Scientist: The surface this binder covers is a stretch of beta sheet with helices beside it, on a nitrate reductase from Rhizobiaceae, possibly just one domain of the enzyme.

The target sequence is MNPLSRGSGGLLGRTREIKAWTRDIFNLPEDALVSVNELACHLPGCPPKETVVLMMFSDQTVQVSIHKAILEVTKEDISRTFSAAAANSN

The starting design, a 64-residue minibinder, is QINVFTGRASLRNIAIIARIMYRRALEEKGMKPSEIRIIIRDEDGRIYEIRSKEDIDAIRRAAQ

A model of the two together, with the target as the first chain:
Amino acid sequence: MNPLSRGSGGLLGRTREIKAWTRDIFNLPEDALVSVNELACHLPGCPPKETVVLMMFSDQTVQVSIHKAILEVTKEDISRTFSAAAANSN
Amino acid sequence: QINVFTGRASLRNIAIIARIMYRRALEEKGMKPSEIRIIIRDEDGRIYEIRSKEDIDAIRRAAQ
């Protein structure tokens, strides 16, 4: 495995996959924007990496959280957050 | 310092992301305002530094 390919097929590629999975699983309208964000904290005692997926509609934003780095997120993770997000949207 | 990597985003979307991440730092991470430094990097290499609500407001105003 070539770590130097991370920039072209790694992080950005997984980001695009996560966006596609989110659109498909959440059945998002074409005008909704999906933002995939990896949070890394450098403070002592901070939790490990977290992926926050934002679904941005014209008048609201729905956020879901996966306690994994972007490269570790799977389609199953997105499906799981769908169930939780549906429960919390009202 | 909290580092955020995001995909390509308009300036308006960056302001939304910044507001959410700032709130999470205060409420979920228990950080004091003086401790907050959030670095948002988009896929185009642009960098946005958030140290206070004033930085978020500046981005929001610029997006309008």

How do they fit together?

Colleague: The binder's first strand runs along the target's sheet, pairing backbones with target E38 and A40. Its first helix lies across the sheet's face, over target L39, V52, L54 and M56. All the structures and binding effects here are computed rather than measured, so they may be mistaken.

Scientist: Take G to D at binder position 7, in the loop after that strand. Is predicted binding stronger or weaker?

Colleague: Stronger. The glycine only grazes target V36. The aspartate forms salt bridges with target K19 and R23, and lies against target V34, hydrogen bonding to its backbone. Binder F5 also reaches target I70, though binder I16 leaves target T61. The likely benefit is a negative charge beside a positive patch, with the loop fastened to the sheet's edge. This design becomes the parent, the one that edits build on and are compared with.

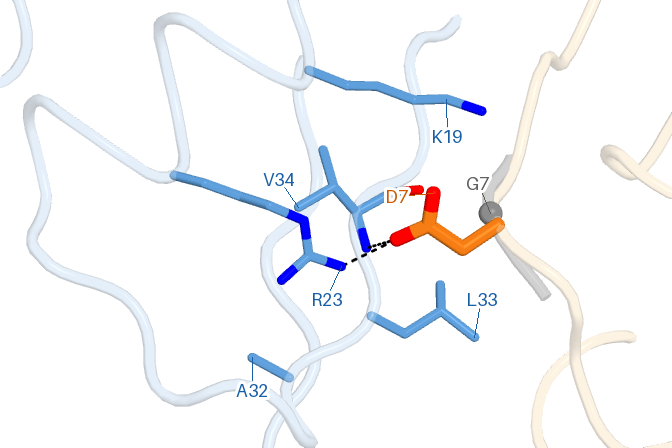
G to D at position 7 near target K19, R23 and V34, with the old side chain gray, the new one orange and target residues blue. Only one of the repeated predictions is pictured each time, with dashes for its possible hydrogen bonds; the text goes by what most predictions agree on, which may be fewer bonds.

Scientist: With D to L at position 7 and R to K at position 8, does the design retain, exceed or fall short of the parent's binding?

Colleague: It is predicted to fall far short. Leucine rests against target K19, but cannot form salt bridges, and the bonds to target V34 disappear. Position 8 just brushes target L33 with either side chain. Losing the aspartate is the likelier cause, although the edits come together.

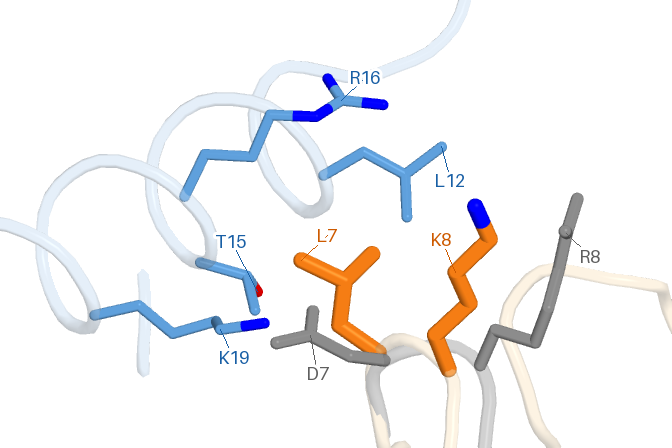
D to L at position 7 and R to K at position 8, with target L12, T15, R16 and K19.

Scientist: Would you label D to N at position 7, plus I to Y at position 20, a gain, a loss or neutral?

Colleague: A large predicted loss. Asparagine is close to aspartate in shape but uncharged, and it keeps no lasting contact with the target. In the binder's helix, I20 sits against target L54 and T61, whereas tyrosine meets target Q63 instead. Either the missing charge or the bulky ring could be responsible.

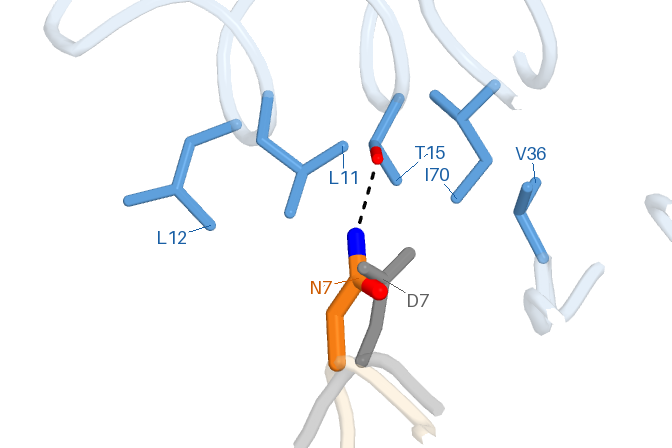
D to N at position 7, with target L11, L12, T15, V36 and I70.

Scientist: Suppose we introduce N to I at position 3. Is binding predicted to drop?

Colleague: No, it should stay about level. In the parent, this strand residue pairs its backbone with target E38. Isoleucine pairs with target A40 instead and leans on target H42, while binder T6 and S10 gain hydrogen bonds. Backbone pairing needs no particular side chain, which may explain the tolerance. The parent keeps its asparagine.

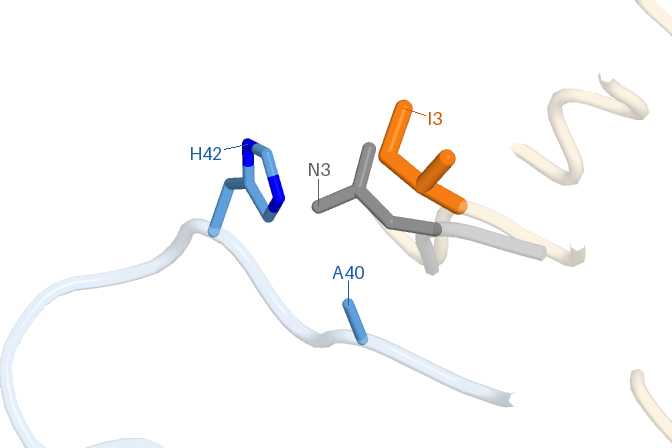
N to I at position 3, with target A40 and H42.

Scientist: Can I order K to L at position 29 without worrying about losing binding?

Colleague: No, binding is expected to drop. This lysine in the binder's helix lies along target L39 and C41 and makes a salt bridge with target E50. Leucine gives those up for contact with target C46, and binder R24 loses its hydrogen bond to target Q63. Lysine seems to suit the site by combining a greasy stem with a charged tip.

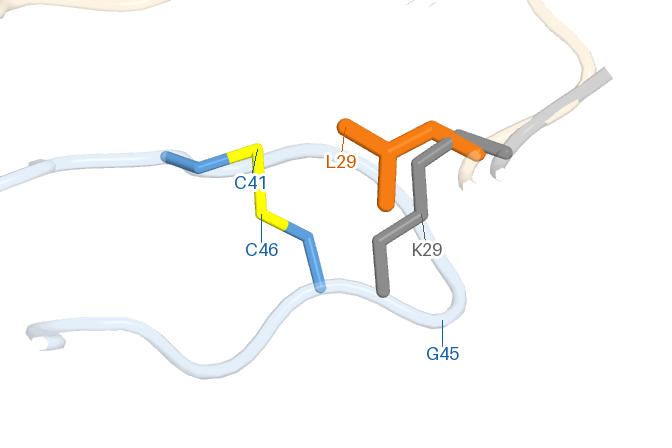
K to L at position 29, with target C41, G45 and C46.

Scientist: What happens to affinity with Q to Y at position 1 and A to S at position 9?

Colleague: Predicted affinity falls sharply. The glutamine at the binder's tip only skims target E38 and A40, while tyrosine pairs its backbone with A40 and rests against target H42. In the loop, alanine lightly touches target L33, and serine makes no persistent contact. With so much apparently gained, the contacts don't explain the fall, and neither edit can be singled out.

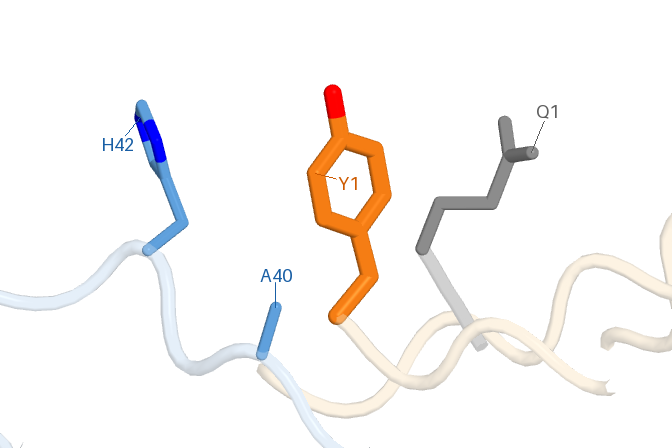
Q to Y at position 1, with target A40 and H42.

Scientist: Consider I to T at position 20. Stronger or weaker?

Colleague: Weaker, in the prediction. Isoleucine spans target L54 and T61, while threonine keeps only L54. Both branch close to the backbone, but threonine is smaller, so it probably covers too little of the sheet. A new contact between binder R24 and target L39 doesn't make up the difference.

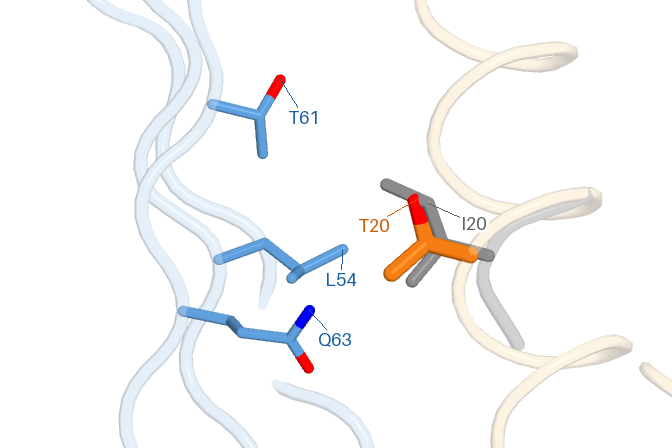
I to T at position 20, with target L54, T61 and Q63.

Scientist: How does T to L at position 6, with K to W at position 29, measure up to the parent?

Colleague: Its modelled binding falls short. Position 6 keeps its backbone hydrogen bond to target K19 and its contact with target S35. Tryptophan spreads over target L39, A40, C41, P47, K49 and E50, but replaces the salt bridge to E50 with a hydrogen bond. That exchange may be the cost, though the leucine could contribute. Touching more of the target doesn't guarantee a better design.

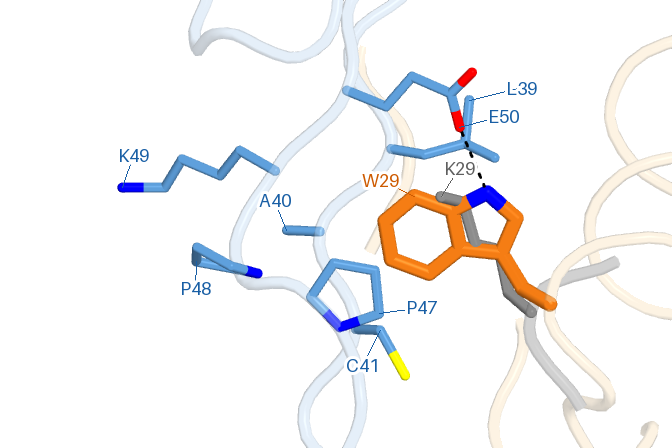
K to W at position 29, with target L39, C41, P47, K49 and E50.

Scientist: Is I to E at position 20 a gain, a loss or neutral?

Colleague: Neutral, as computed. Glutamate gives up the isoleucine's contacts with target L54 and T61, but reaches target Q63 and hydrogen bonds to it. So this position need not be hydrophobic. A new polar partner plausibly compensates for the lost packing, something threonine doesn't find. Isoleucine stays in the parent.

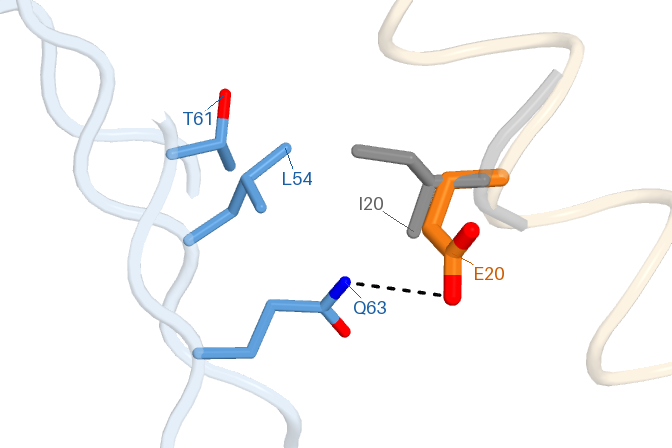
I to E at position 20, with target L54, T61 and Q63.

Scientist: Assume K to S at position 29. Does binding drop?

Colleague: Yes, it is predicted to. Serine only grazes target C46, losing the lysine's packing and its salt bridge to target E50. As with leucine here, binder M21 leaves target N37 and binder R24 lets go of target Q63. Leucine, tryptophan and serine differ greatly in size, yet all lack the positive charge, which suggests that the charge matters.

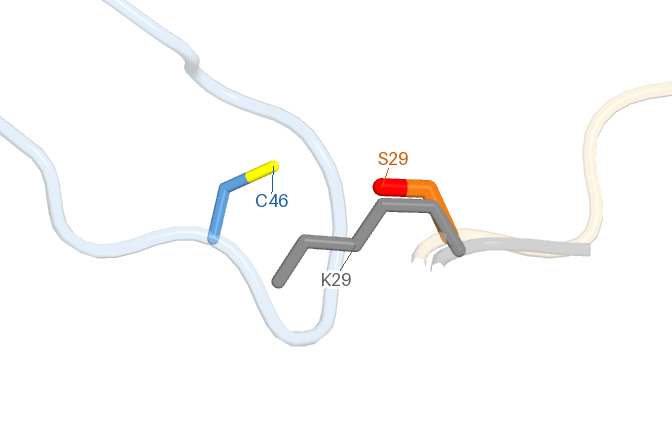
K to S at position 29, with target C46.

Scientist: Could I safely order N to D at position 3 together with D to E at position 7?

Colleague: No, the prediction is for weaker binding. Binder D3 still pairs its backbone with target E38, but brings a negative charge close to that glutamate. Binder E7 keeps the salt bridge to target R23, yet merely lies against target K19 and loses the bonds to target V34. Repulsion at one site, an overlong side chain at the other, or both could account for it.

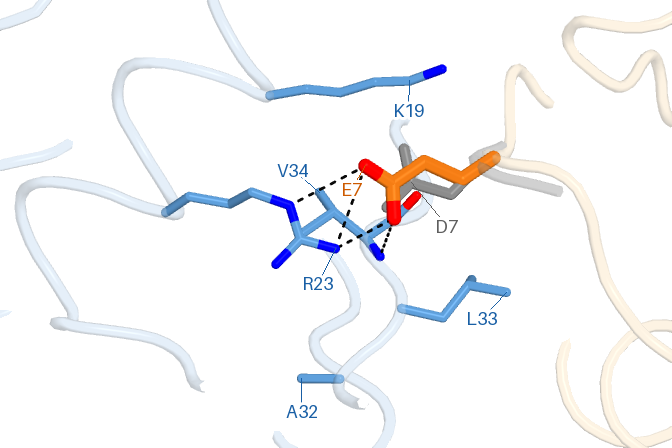
D to E at position 7, with target K19, R23 and V34.

Scientist: How does affinity respond to D to Y at position 7 and N to L at position 13?

Colleague: It falls steeply in the model. Tyrosine abandons the aspartate's salt bridges and backbone bonds and settles against target L11, L12 and T15. Leucine, in the binder's helix, keeps the asparagine's contact with target M56 but not L33. The whole binder shifts, and its F5 loses target I70. This fits the idea of D7 as an anchor, though position 13 may share the blame.

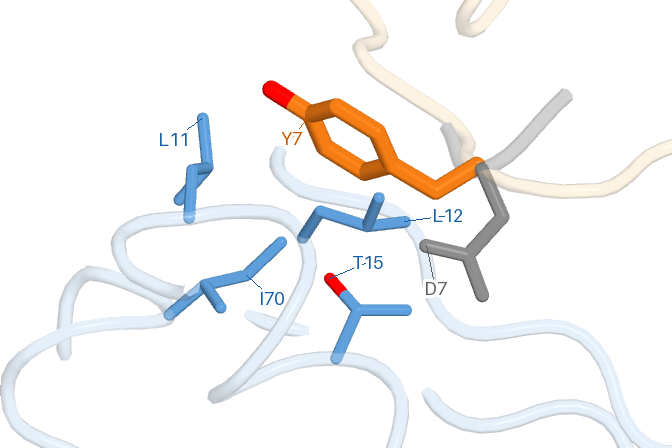
D to Y at position 7, with target L11, L12, T15 and I70.

Scientist: Take Q to M at position 1 and F to W at position 5. Is binding stronger or weaker?

Colleague: It is predicted to be stronger. Methionine, like the glutamine before it, makes only glancing contacts, now from target A40 to L43. Phenylalanine sits against target L11, T15 and I70, while tryptophan takes L11, L12 and I70, and its backbone partner changes from target V36 to E38. The larger ring may fill this hydrophobic patch better, but no design separates the edits. Both carry forward with D7 as the new parent.

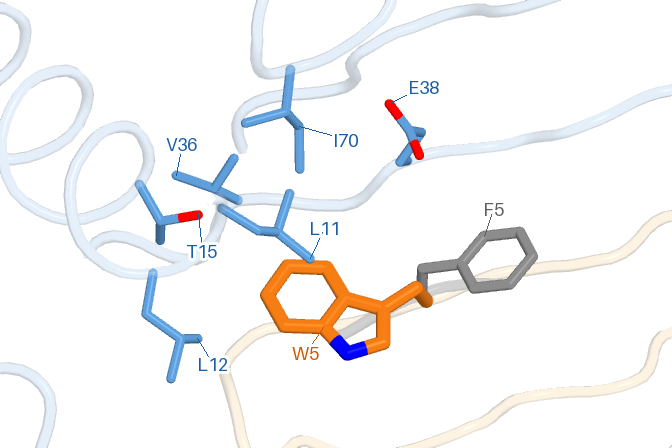
F to W at position 5, with target L11, L12, T15, V36, E38 and I70.

Scientist: Does N to Q at position 3 retain, exceed or fall short of this parent's binding?

Colleague: It retains it, by prediction. Both residues pair their backbone with target A40, and binder K29 adds a contact with target C46. As with isoleucine, the backbone seems to do the work here. The parent is unchanged.

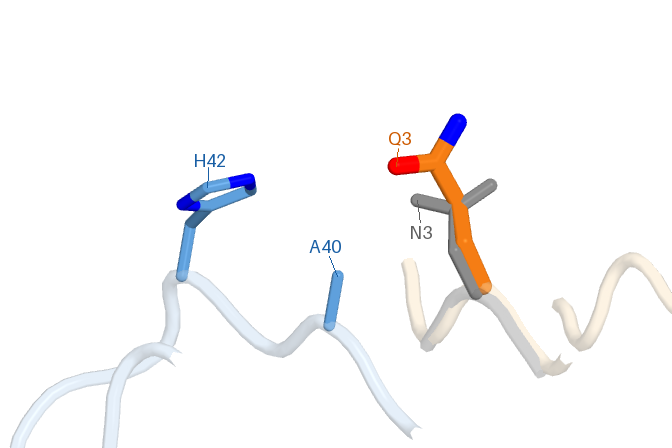
N to Q at position 3, with target A40 and H42.

Scientist: How would you label V to F at position 4?

Colleague: As a large computed loss. Valine, in the binder's strand, nestles against target L39. Phenylalanine meets target N37 instead, and the binder moves. Its N3 and W5 lose their backbone pairing with target A40 and E38, and its T6 loses a hydrogen bond to N37. The ring is probably too bulky to fit while the strands stay paired.

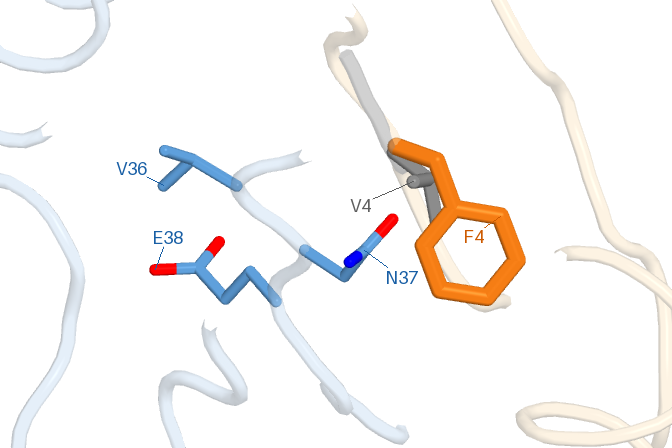
V to F at position 4, with target V36, N37 and E38.

Scientist: Say we introduce R to F at position 8 and I to V at position 20. Is a drop predicted?

Colleague: Yes, binding is predicted to drop. Arginine touches target L33 and sits near the like-charged target K19. Phenylalanine removes that repulsion and covers target L33, V34, S35 and M56. But valine hardly reaches target L54 and Q63, where isoleucine rests against L54 and T61. The threonine result makes the shorter side chain at position 20 a reasonable suspect, though the phenylalanine's own effect is unknown.

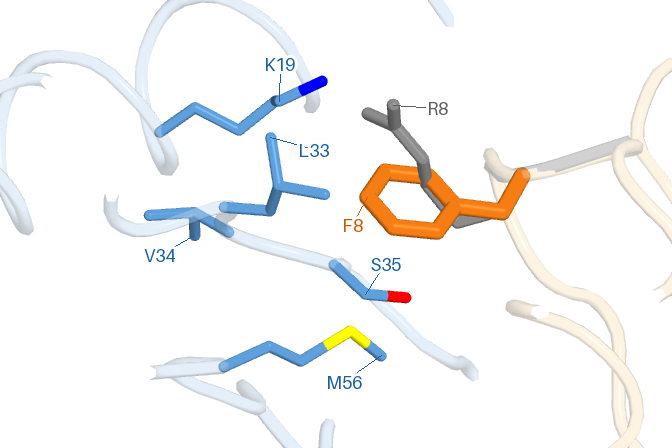
R to F at position 8, with target K19, L33, V34, S35 and M56.

Scientist: Which design comes out best overall?

Colleague: The one carrying Q to M at position 1, F to W at position 5 and G to D at position 7. Its predicted binding is far better than the starting design's, and its interface is modelled with confidence.

Its sequence is MINVWTDRASLRNIAIIARIMYRRALEEKGMKPSEIRIIIRDEDGRIYEIRSKEDIDAIRRAAQ

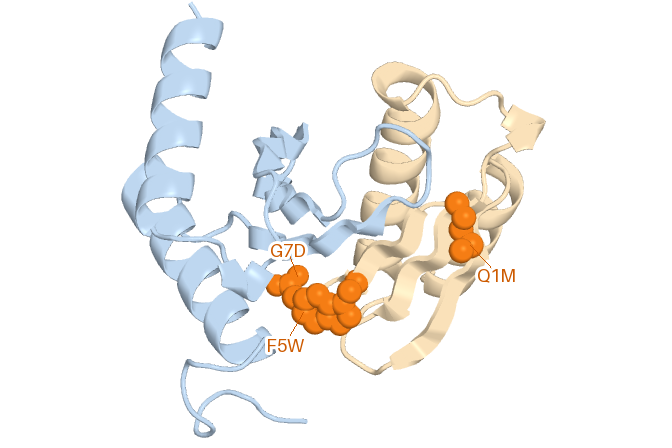
The final complex, with the target pale blue, the binder pale orange and the side chains that differ from the start as orange spheres.

Scientist: So what does this target want from a binder?

Colleague: The predictions favor a strand paired with the target's sheet and anchored by aspartate at binder position 7. In the final model, that aspartate forms a salt bridge with target K19 and hydrogen bonds with target S35 and V36. Every design replacing it fares worse, though each carries another edit too.

Along the strand, they favor a compact valine at position 4 against target L39, and a large aromatic at position 5 against target L11, L12 and I70. Tryptophan's advantage there appears only alongside methionine at position 1. Position 3 accepts asparagine, isoleucine or glutamine.

In the helix, binder I16 and M21 cover the sheet's hydrophobic face, and binder R24 bonds with target E50 and Q63. Position 20 seems to need either isoleucine's packing or glutamate's reach to Q63, and position 29 does best as lysine.

The predictions argue against bulk at position 4, short side chains at position 20, giving up the charge at position 7 or 29 and, less certainly, placing an acid beside target E38.